# Shaping a nanobody against a Sphingomonadales response regulator

A glycine, its backbone unshielded by any side chain, sits in a loop on the target, a response regulator from Sphingomonadales. The site extends from this loop across a short strand and neighbouring helices. All structures and binding effects here are computed, and none was measured.

Target sequence: MSNPTILLLEDEPLILMDLEFAAEDHGCKVFCASEVAKALAHLEQQSIDVAILDVTLKGTENCVPVAEELDRRGIPYLLHSGDLNRADERVRNLGAMHLPKPADSGHVIETALNLLKENA

Starting nanobody: QLQLVETGGGLVKPGGSLRLSCVVSGFSFGDFIYAWVRQAPGKELEWVSSIQPYTGDAYYEDSVKGRFTISTDNAKNTLYLQMSSLKPEDTAVYYCARANNFRRLGSLKHWGQGTQVTVSS

A model of the two together, with the target as the first chain:
Amino acid sequence: MSNPTILLLEDEPLILMDLEFAAEDHGCKVFCASEVAKALAHLEQQSIDVAILDVTLKGTENCVPVAEELDRRGIPYLLHSGDLNRADERVRNLGAMHLPKPADSGHVIETALNLLKENA
Amino acid sequence: QLQLVETGGGLVKPGGSLRLSCVVSGFSFGDFIYAWVRQAPGKELEWVSSIQPYTGDAYYEDSVKGRFTISTDNAKNTLYLQMSSLKPEDTAVYYCARANNFRRLGSLKHWGQGTQVTVSS
Repeated sequence: MSNPTILLLEDEPLILMDLEFAAEDHGCKVFCASEVAKALAHLEQQSIDVAILDVTLKGTENCVPVAEELDRRGIPYLLHSGDLNRADERVRNLGAMHLPKPADSGHVIETALNLLKENA
Repeated sequence: QLQLVETGGGLVKPGGSLRLSCVVSGFSFGDFIYAWVRQAPGKELEWVSSIQPYTGDAYYEDSVKGRFTISTDNAKNTLYLQMSSLKPEDTAVYYCARANNFRRLGSLKHWGQGTQVTVSS
């Protein structure tokens, strides 16, 4: 089995860099996106095993279009974001695992890898 | 090696209460979602409730809201289902399972052998 491949959707550069480093430390390949369009392009172009999604992105974008595409492809994912109680109902209805910010980046990556194991 | 072991089932009269327990062996108890699912005779599996131990977030199927409470004791790697106001339609084999989504039965790769709950006069 090749190294797991992770899609990271996060618009905060320092958080994205911390997650990328943690993923590489766990032997993962990483594809980063700071916006919905690029995340979707990665899904079209690359084999993605698991995803970590921020909920609220720049402008009016949220993670829902990416999450719906992941659902269609059967790819597991988690939400790594602030408080979901104020989130759009469509976000809450995803039923996805949530790791609140702030969190240890290594723990976030380990949790994503555990979702991948459970899905296999 | 992962094992999930359910206990606490039994025969109870309508209106009664039971507490189901599920002991989970293996690593990283808090990194997963856990669910109670049930199967009544001749019926398909039905999702009942799920919890993420790390956050304490819990979800319930509409017909059990207010009557069932899911919880965990993270130090003991154990999840519970407190059932009250039991009805005959709650009669089923109850399974605990590990999941990657709060609601998708299709994500359930690991579960226990089940415990029978019978609600009858």

Numbering is sequential along each chain and follows no antibody scheme. Every replacement is made in the binder, whose binding loops are CDR1, CDR2 and CDR3. Each round builds on the current lead, the best design so far, and is compared with it.

## Round 1

Q: Do phenylalanine 102 to leucine and glycine 106 to serine, both in CDR3, improve binding?

A: Yes, predicted binding improves, and both carry forward. Leu102 keeps the backbone hydrogen bond to target Gly95 but no longer touches Ala96. Position 106 makes no lasting contact before or after. Binder Arg103 now rests against target Asn93 and Gly95, so the loop may settle better.

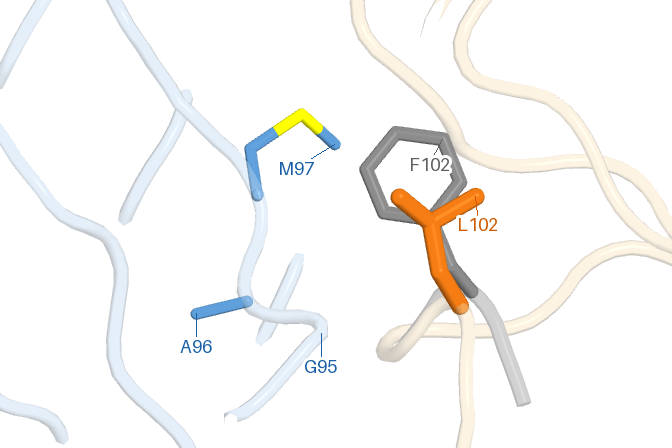
Phenylalanine 102 to leucine, with the old side chain gray, the new one orange and target Gly95, Ala96 and Met97 blue. Each close-up shows one of several predicted models, with close polar atoms joined by dashes; the description keeps to bonds found in a majority of the models.

## Round 2

Q: Suppose we change aspartate 57 to proline and arginine 104 to tyrosine. Is that an upgrade?

A: No, it is a large predicted downgrade. The variant cannot be placed reliably on the target. Tyrosine cannot reproduce the salt bridge from CDR3's Arg104 to target Asp71, and proline may distort CDR2 even though Asp57 has no stable target partner.

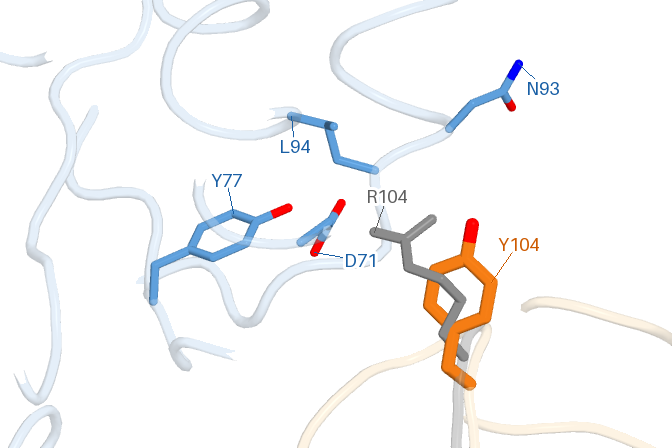
Arginine 104 to tyrosine, near target Asp71, Tyr77, Asn93 and Leu94.

## Round 3

Q: Would a variant with asparagine 101 to threonine and serine 107 to leucine bind less well than the current lead?

A: Yes, it is expected to bind far less well. No dependable bound structure emerges. In CDR3, Asn101 hydrogen-bonds to the backbone of target Leu94 and Gly95, whereas Ser107 only grazes the target. Losing the asparagine's amide is therefore the likelier cause.

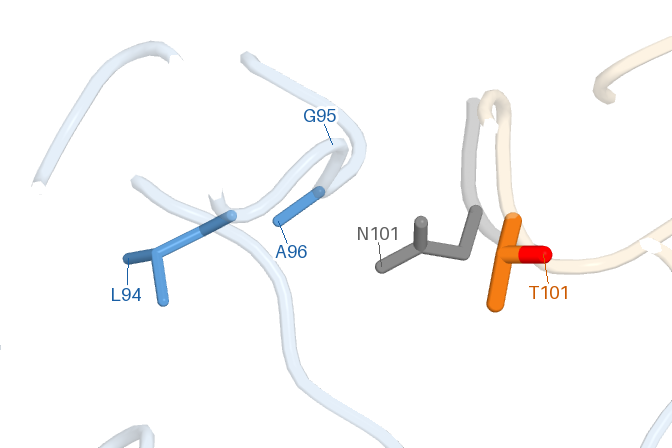
Asparagine 101 to threonine, beside target Leu94, Gly95 and Ala96.

## Round 4

Q: Are asparagine 100 to leucine and arginine 103 to phenylalanine together affinity-enhancing, affinity-reducing or affinity-neutral?

A: Strongly affinity-enhancing in the model, and both CDR3 replacements join the lead. Position 100 trades a hydrogen bond to target Asn119 for packing against Leu115, Glu118 and Asn119. Phe103 touches target Asn93 and Gly95, as arginine does. Covering the target helix with a nonpolar side chain plausibly helps, though either replacement could contribute.

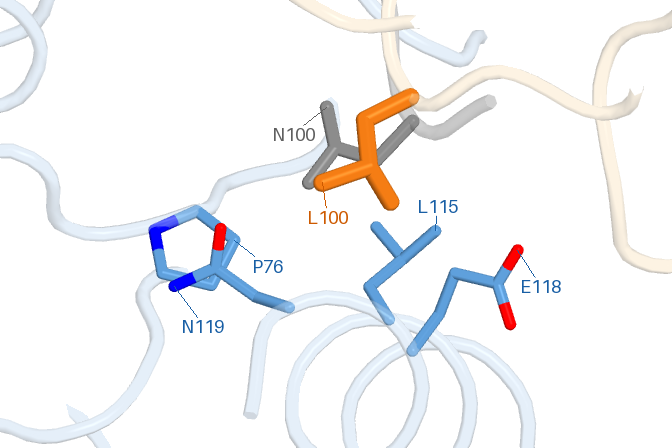
Asparagine 100 to leucine, among target Pro76, Leu115, Glu118 and Asn119.

## Round 5

Q: Does binding survive threonine 55 to leucine and leucine 102 to glycine intact?

A: No, predicted binding weakens sharply, and the binder's placement becomes uncertain. Leucine may be too bulky where CDR2's Thr55 meets target Pro100. Glycine removes the side chain lying against target Gly95 and may loosen CDR3.

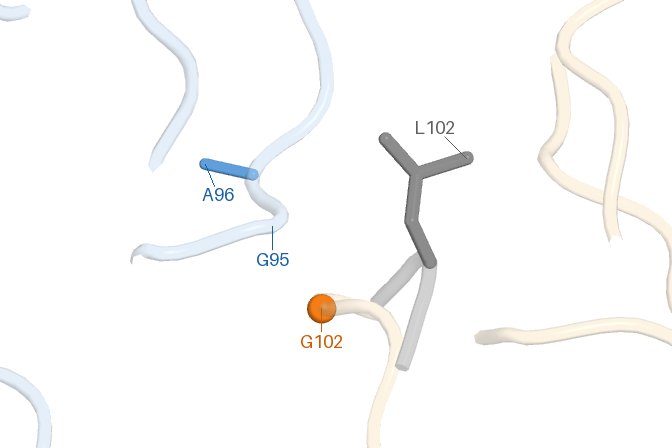
Leucine 102 to glycine, overlaid on the earlier design's pose beside target Gly95 and Ala96.

## Round 6

Q: Do aspartate 31 to glutamate, phenylalanine 32 to arginine and arginine 98 to proline improve binding?

A: No, they make computed binding much worse. In CDR1, Glu31 keeps its hydrogen bonds but approaches the like-charged target Glu110, while Arg32 exchanges ring packing for a bond to target Asn114's backbone. In CDR3, Pro98 loses the salt bridge to target Glu118. Binder Leu100 and His110 also let go of that glutamate, suggesting wider disruption.

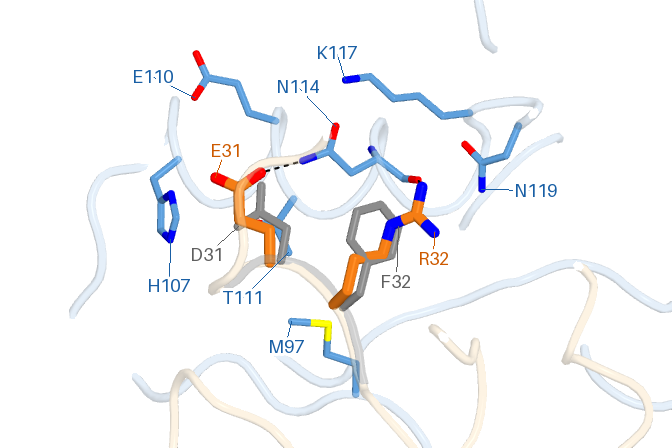
Aspartate 31 to glutamate and phenylalanine 32 to arginine, near target His107, Glu110 and Asn114.

## Round 7

Q: Suppose we change aspartate 31 to tyrosine and tyrosine 54 to threonine. Is that an upgrade?

A: No, it is a predicted downgrade. Tyr31 lies along the target helix from His107 to Asn114 and hydrogen-bonds to Glu110, replacing aspartate's bonds. In CDR2, the smaller Thr54 loses contact with target Leu99, Pro100 and His107, which probably outweighs any gain.

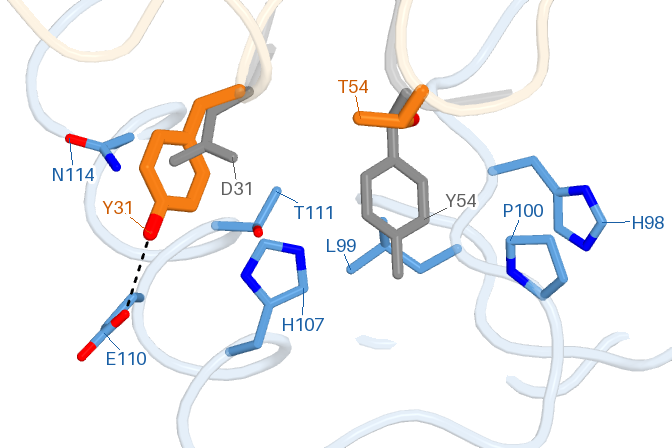
Aspartate 31 to tyrosine and tyrosine 54 to threonine, near target Leu99, Pro100, His107 and Glu110.

## Round 8

Q: Would a variant with asparagine 101 to methionine and phenylalanine 103 to glycine bind less well?

A: Yes, far less well by prediction, with no trustworthy binding arrangement. Methionine lacks the amide that bonds to the target backbone, and glycine removes the ring covering target Asn93 and Gly95. Either loss could unseat CDR3.

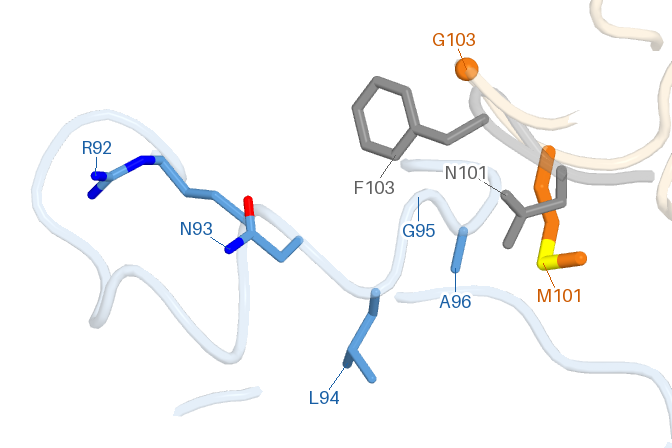
Asparagine 101 to methionine and phenylalanine 103 to glycine, overlaid on the earlier pose near target Asn93, Leu94 and Gly95.

## Round 9

Q: Are asparagine 101 to glycine, leucine 102 to phenylalanine and lysine 109 to tyrosine together affinity-enhancing, affinity-reducing or affinity-neutral?

A: Strongly affinity-reducing, as modelled. The complex is too uncertain to read new contacts. Asn101's side-chain bonds are again impossible, a likely cause, though replacing Lys109 beside target Glu118 may also matter.

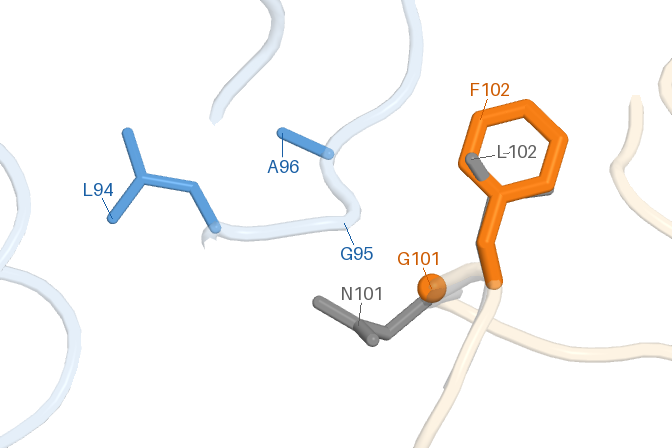
Asparagine 101 to glycine and leucine 102 to phenylalanine, overlaid on the earlier pose beside target Leu94, Gly95 and Ala96.

## Round 10

Q: Does binding survive asparagine 101 to serine and serine 106 to glycine intact?

A: No, it is predicted to weaken greatly. Ser101 still bonds to the backbone of target Gly95 but misses Leu94, suggesting that reach matters as well as polarity. Gly106 has no stable target contact, but it reverses a Round 1 replacement and may add unhelpful flexibility.

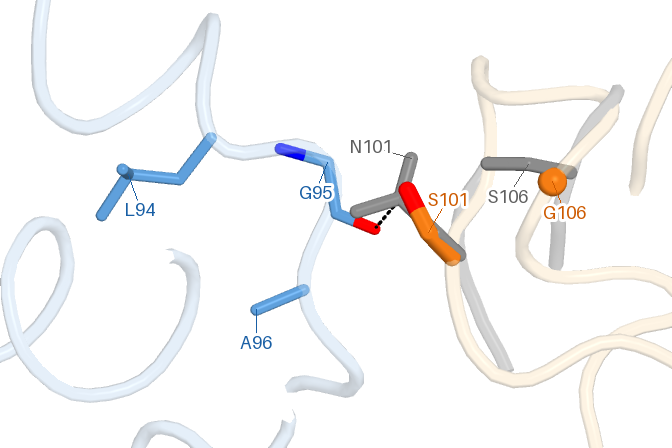
Asparagine 101 to serine and serine 106 to glycine, with target Leu94, Gly95 and Ala96.

## Round 11

Q: Do alanine 99 to serine, leucine 102 to phenylalanine and leucine 108 to alanine improve binding?

A: Yes, modelled binding improves, and all three CDR3 replacements carry forward. Phe102 regains target Ala96, and binder Phe32 reaches target Leu115. Positions 99 and 108 make no lasting contact but may reshape the loop. Since Round 1 improves with the opposite change at 102, the ring cannot simply take the credit.

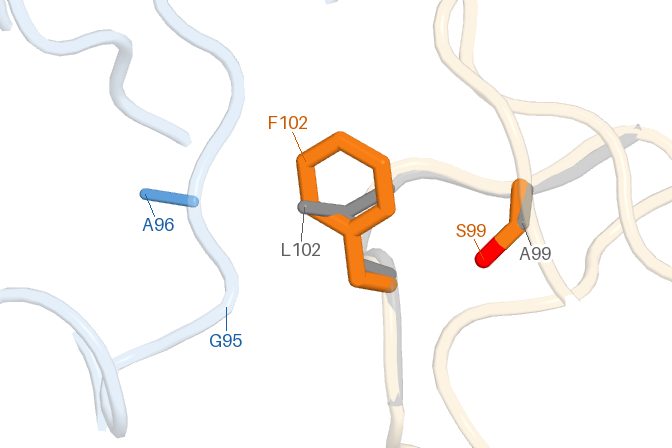
Leucine 102 to phenylalanine and alanine 99 to serine, with target Gly95 and Ala96.

## Round 12

Q: Suppose we change phenylalanine 32 to leucine, arginine 98 to phenylalanine and phenylalanine 102 to leucine. Is that an upgrade?

A: No, it is a steep computed downgrade, without a reliable complex. Leu102 appears in earlier leads, so suspicion falls on the others. Phe98 cannot form a salt bridge with target Glu118, and Leu32 may cover the target helix less fully than a ring.

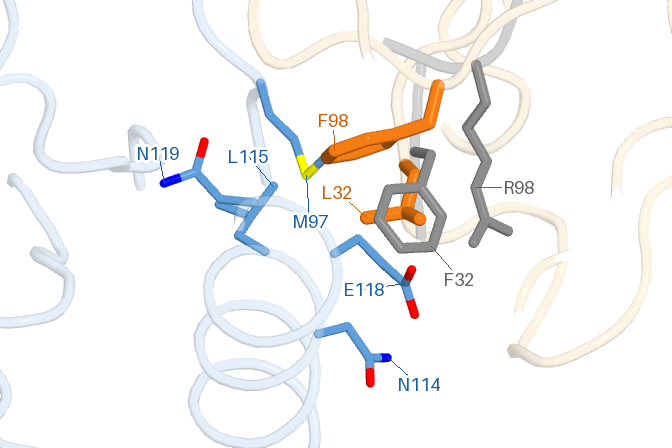
Phenylalanine 32 to leucine and arginine 98 to phenylalanine, near target Asn114, Leu115 and Glu118.

## Round 13

Q: Would a variant with serine 28 to glutamine and phenylalanine 102 to threonine bind less well?

A: No, it is expected to bind about as well, and the current lead stays. In CDR1, Gln28 preserves the hydrogen bond to target Asn114. Thr102 loses target Ala96 but keeps the backbone pairing with Gly95 and adds a side-chain bond to it, which may compensate.

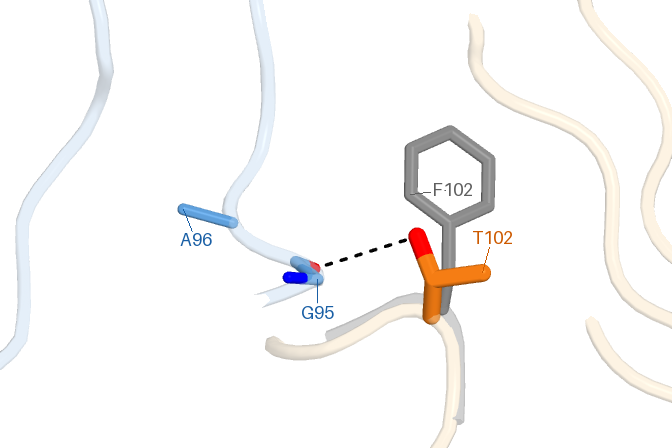
Phenylalanine 102 to threonine, beside target Gly95 and Ala96.

## Round 14

Q: Are phenylalanine 32 to lysine, lysine 109 to threonine and histidine 110 to tyrosine together affinity-enhancing, affinity-reducing or affinity-neutral?

A: Strongly affinity-reducing by prediction. Lys32 forms a salt bridge with target Glu118 but gives up the ring's packing along that helix. In CDR3, Thr109 gains a hydrogen bond to the same glutamate while Tyr110 loses one. The new polar contacts apparently cannot repay these losses.

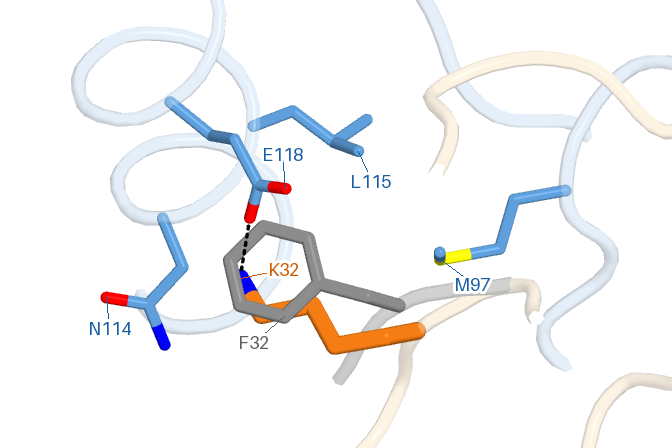
Phenylalanine 32 to lysine, near target Met97, Asn114, Leu115 and Glu118.

## Round 15

Q: Does binding survive isoleucine 33 to arginine and phenylalanine 102 to valine intact?

A: No, computed binding falls steeply, and no convincing placement remains. CDR1's Ile33 rests on target Met97, a nonpolar partner that probably suits a long, charged arginine poorly. Position 102 accepts the similarly shaped threonine, though valine may still contribute.

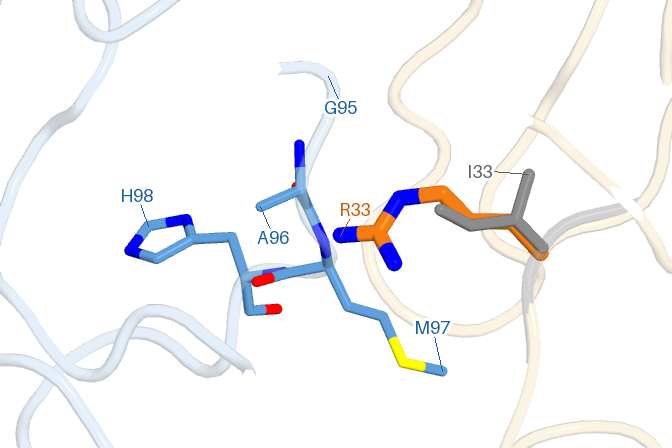
Isoleucine 33 to arginine, overlaid on the earlier pose near target Ala96, Met97 and His98.

## Round 16

Q: Do phenylalanine 32 to lysine and histidine 110 to tyrosine improve binding?

A: No, they make predicted binding much worse. Lys32 only brushes target Asn114 and Glu118, and Tyr110 loses histidine's bond to that glutamate. Binder Lys109 is unchanged, so this pair from Round 14 is enough for a large loss, although their shares remain unknown.

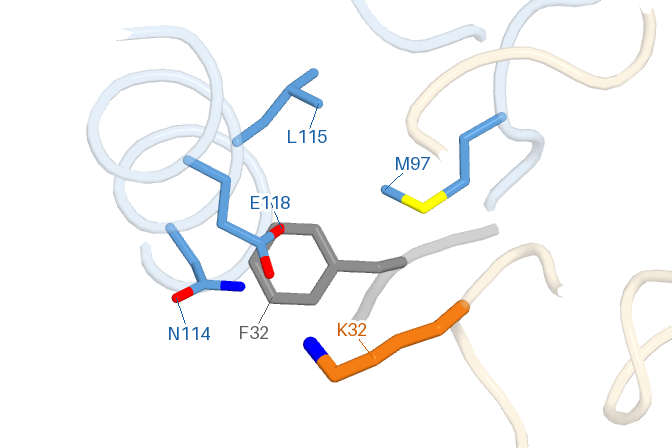
Phenylalanine 32 to lysine, with target Met97, Asn114, Leu115 and Glu118.

## Round 17

Q: Suppose we change phenylalanine 32 to tyrosine and leucine 100 to lysine. Is that an upgrade?

A: No, it is a large modelled downgrade. Tyr32 loses target Leu115, while Lys100 keeps leucine's partners and adds a hydrogen bond to target Asn119. Some other CDR1 and CDR2 contacts slip, but contacts alone hardly explain the drop. Partly burying a charge or a hydroxyl may be costly.

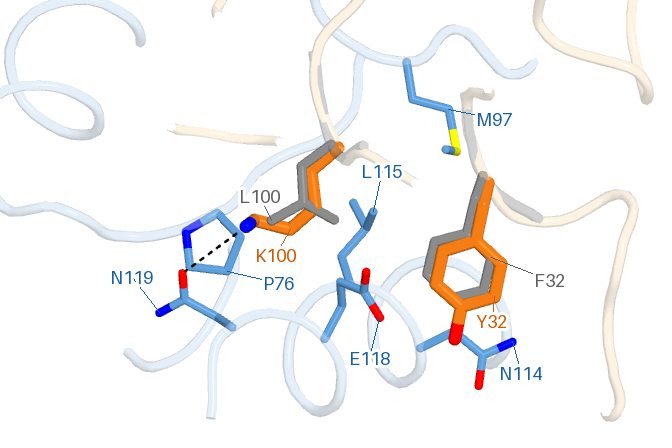
Leucine 100 to lysine and phenylalanine 32 to tyrosine, near target Asn114, Leu115, Glu118 and Asn119.

## The final design and what the target wants

The Round 11 design is the best overall, with far better predicted binding than the start. It differs by Ser99, Leu100, Phe103, Ser106 and Ala108, all in CDR3.

Final sequence: QLQLVETGGGLVKPGGSLRLSCVVSGFSFGDFIYAWVRQAPGKELEWVSSIQPYTGDAYYEDSVKGRFTISTDNAKNTLYLQMSSLKPEDTAVYYCARSLNFFRLSSAKHWGQGTQVTVSS

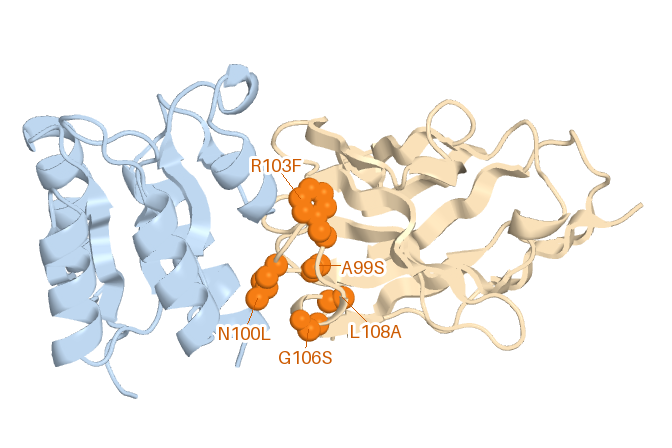
The final complex, with the target pale blue, the binder pale orange and side chains that differ from the start as orange spheres.

At the target's Gly95 loop, the predictions favor hydrogen bonds to exposed backbone. Binder Asn101 appears central, since every variant replacing it fares much worse, though always alongside other replacements. Position 102 bonds through its own backbone and accommodates phenylalanine, leucine or threonine, with Phe103 packing beside it.

Along the target helix bearing Leu115 and Glu118, the predictions favor nonpolar Phe32 and Leu100 on the binder, with Arg98 and His110 supplying polar partners for the glutamate. Elsewhere they favor binder Ile33 against target Met97, binder Tyr54 over target Leu99 and Pro100, and binder Arg104 opposite target Asp71.

The modelled results argue against charges at binder positions 32, 33 and 100, glycine at 101 to 103, and losing either arginine salt bridge. Overall, they favor a binder that covers the nonpolar patches while keeping its hydrogen bonds to the target loop.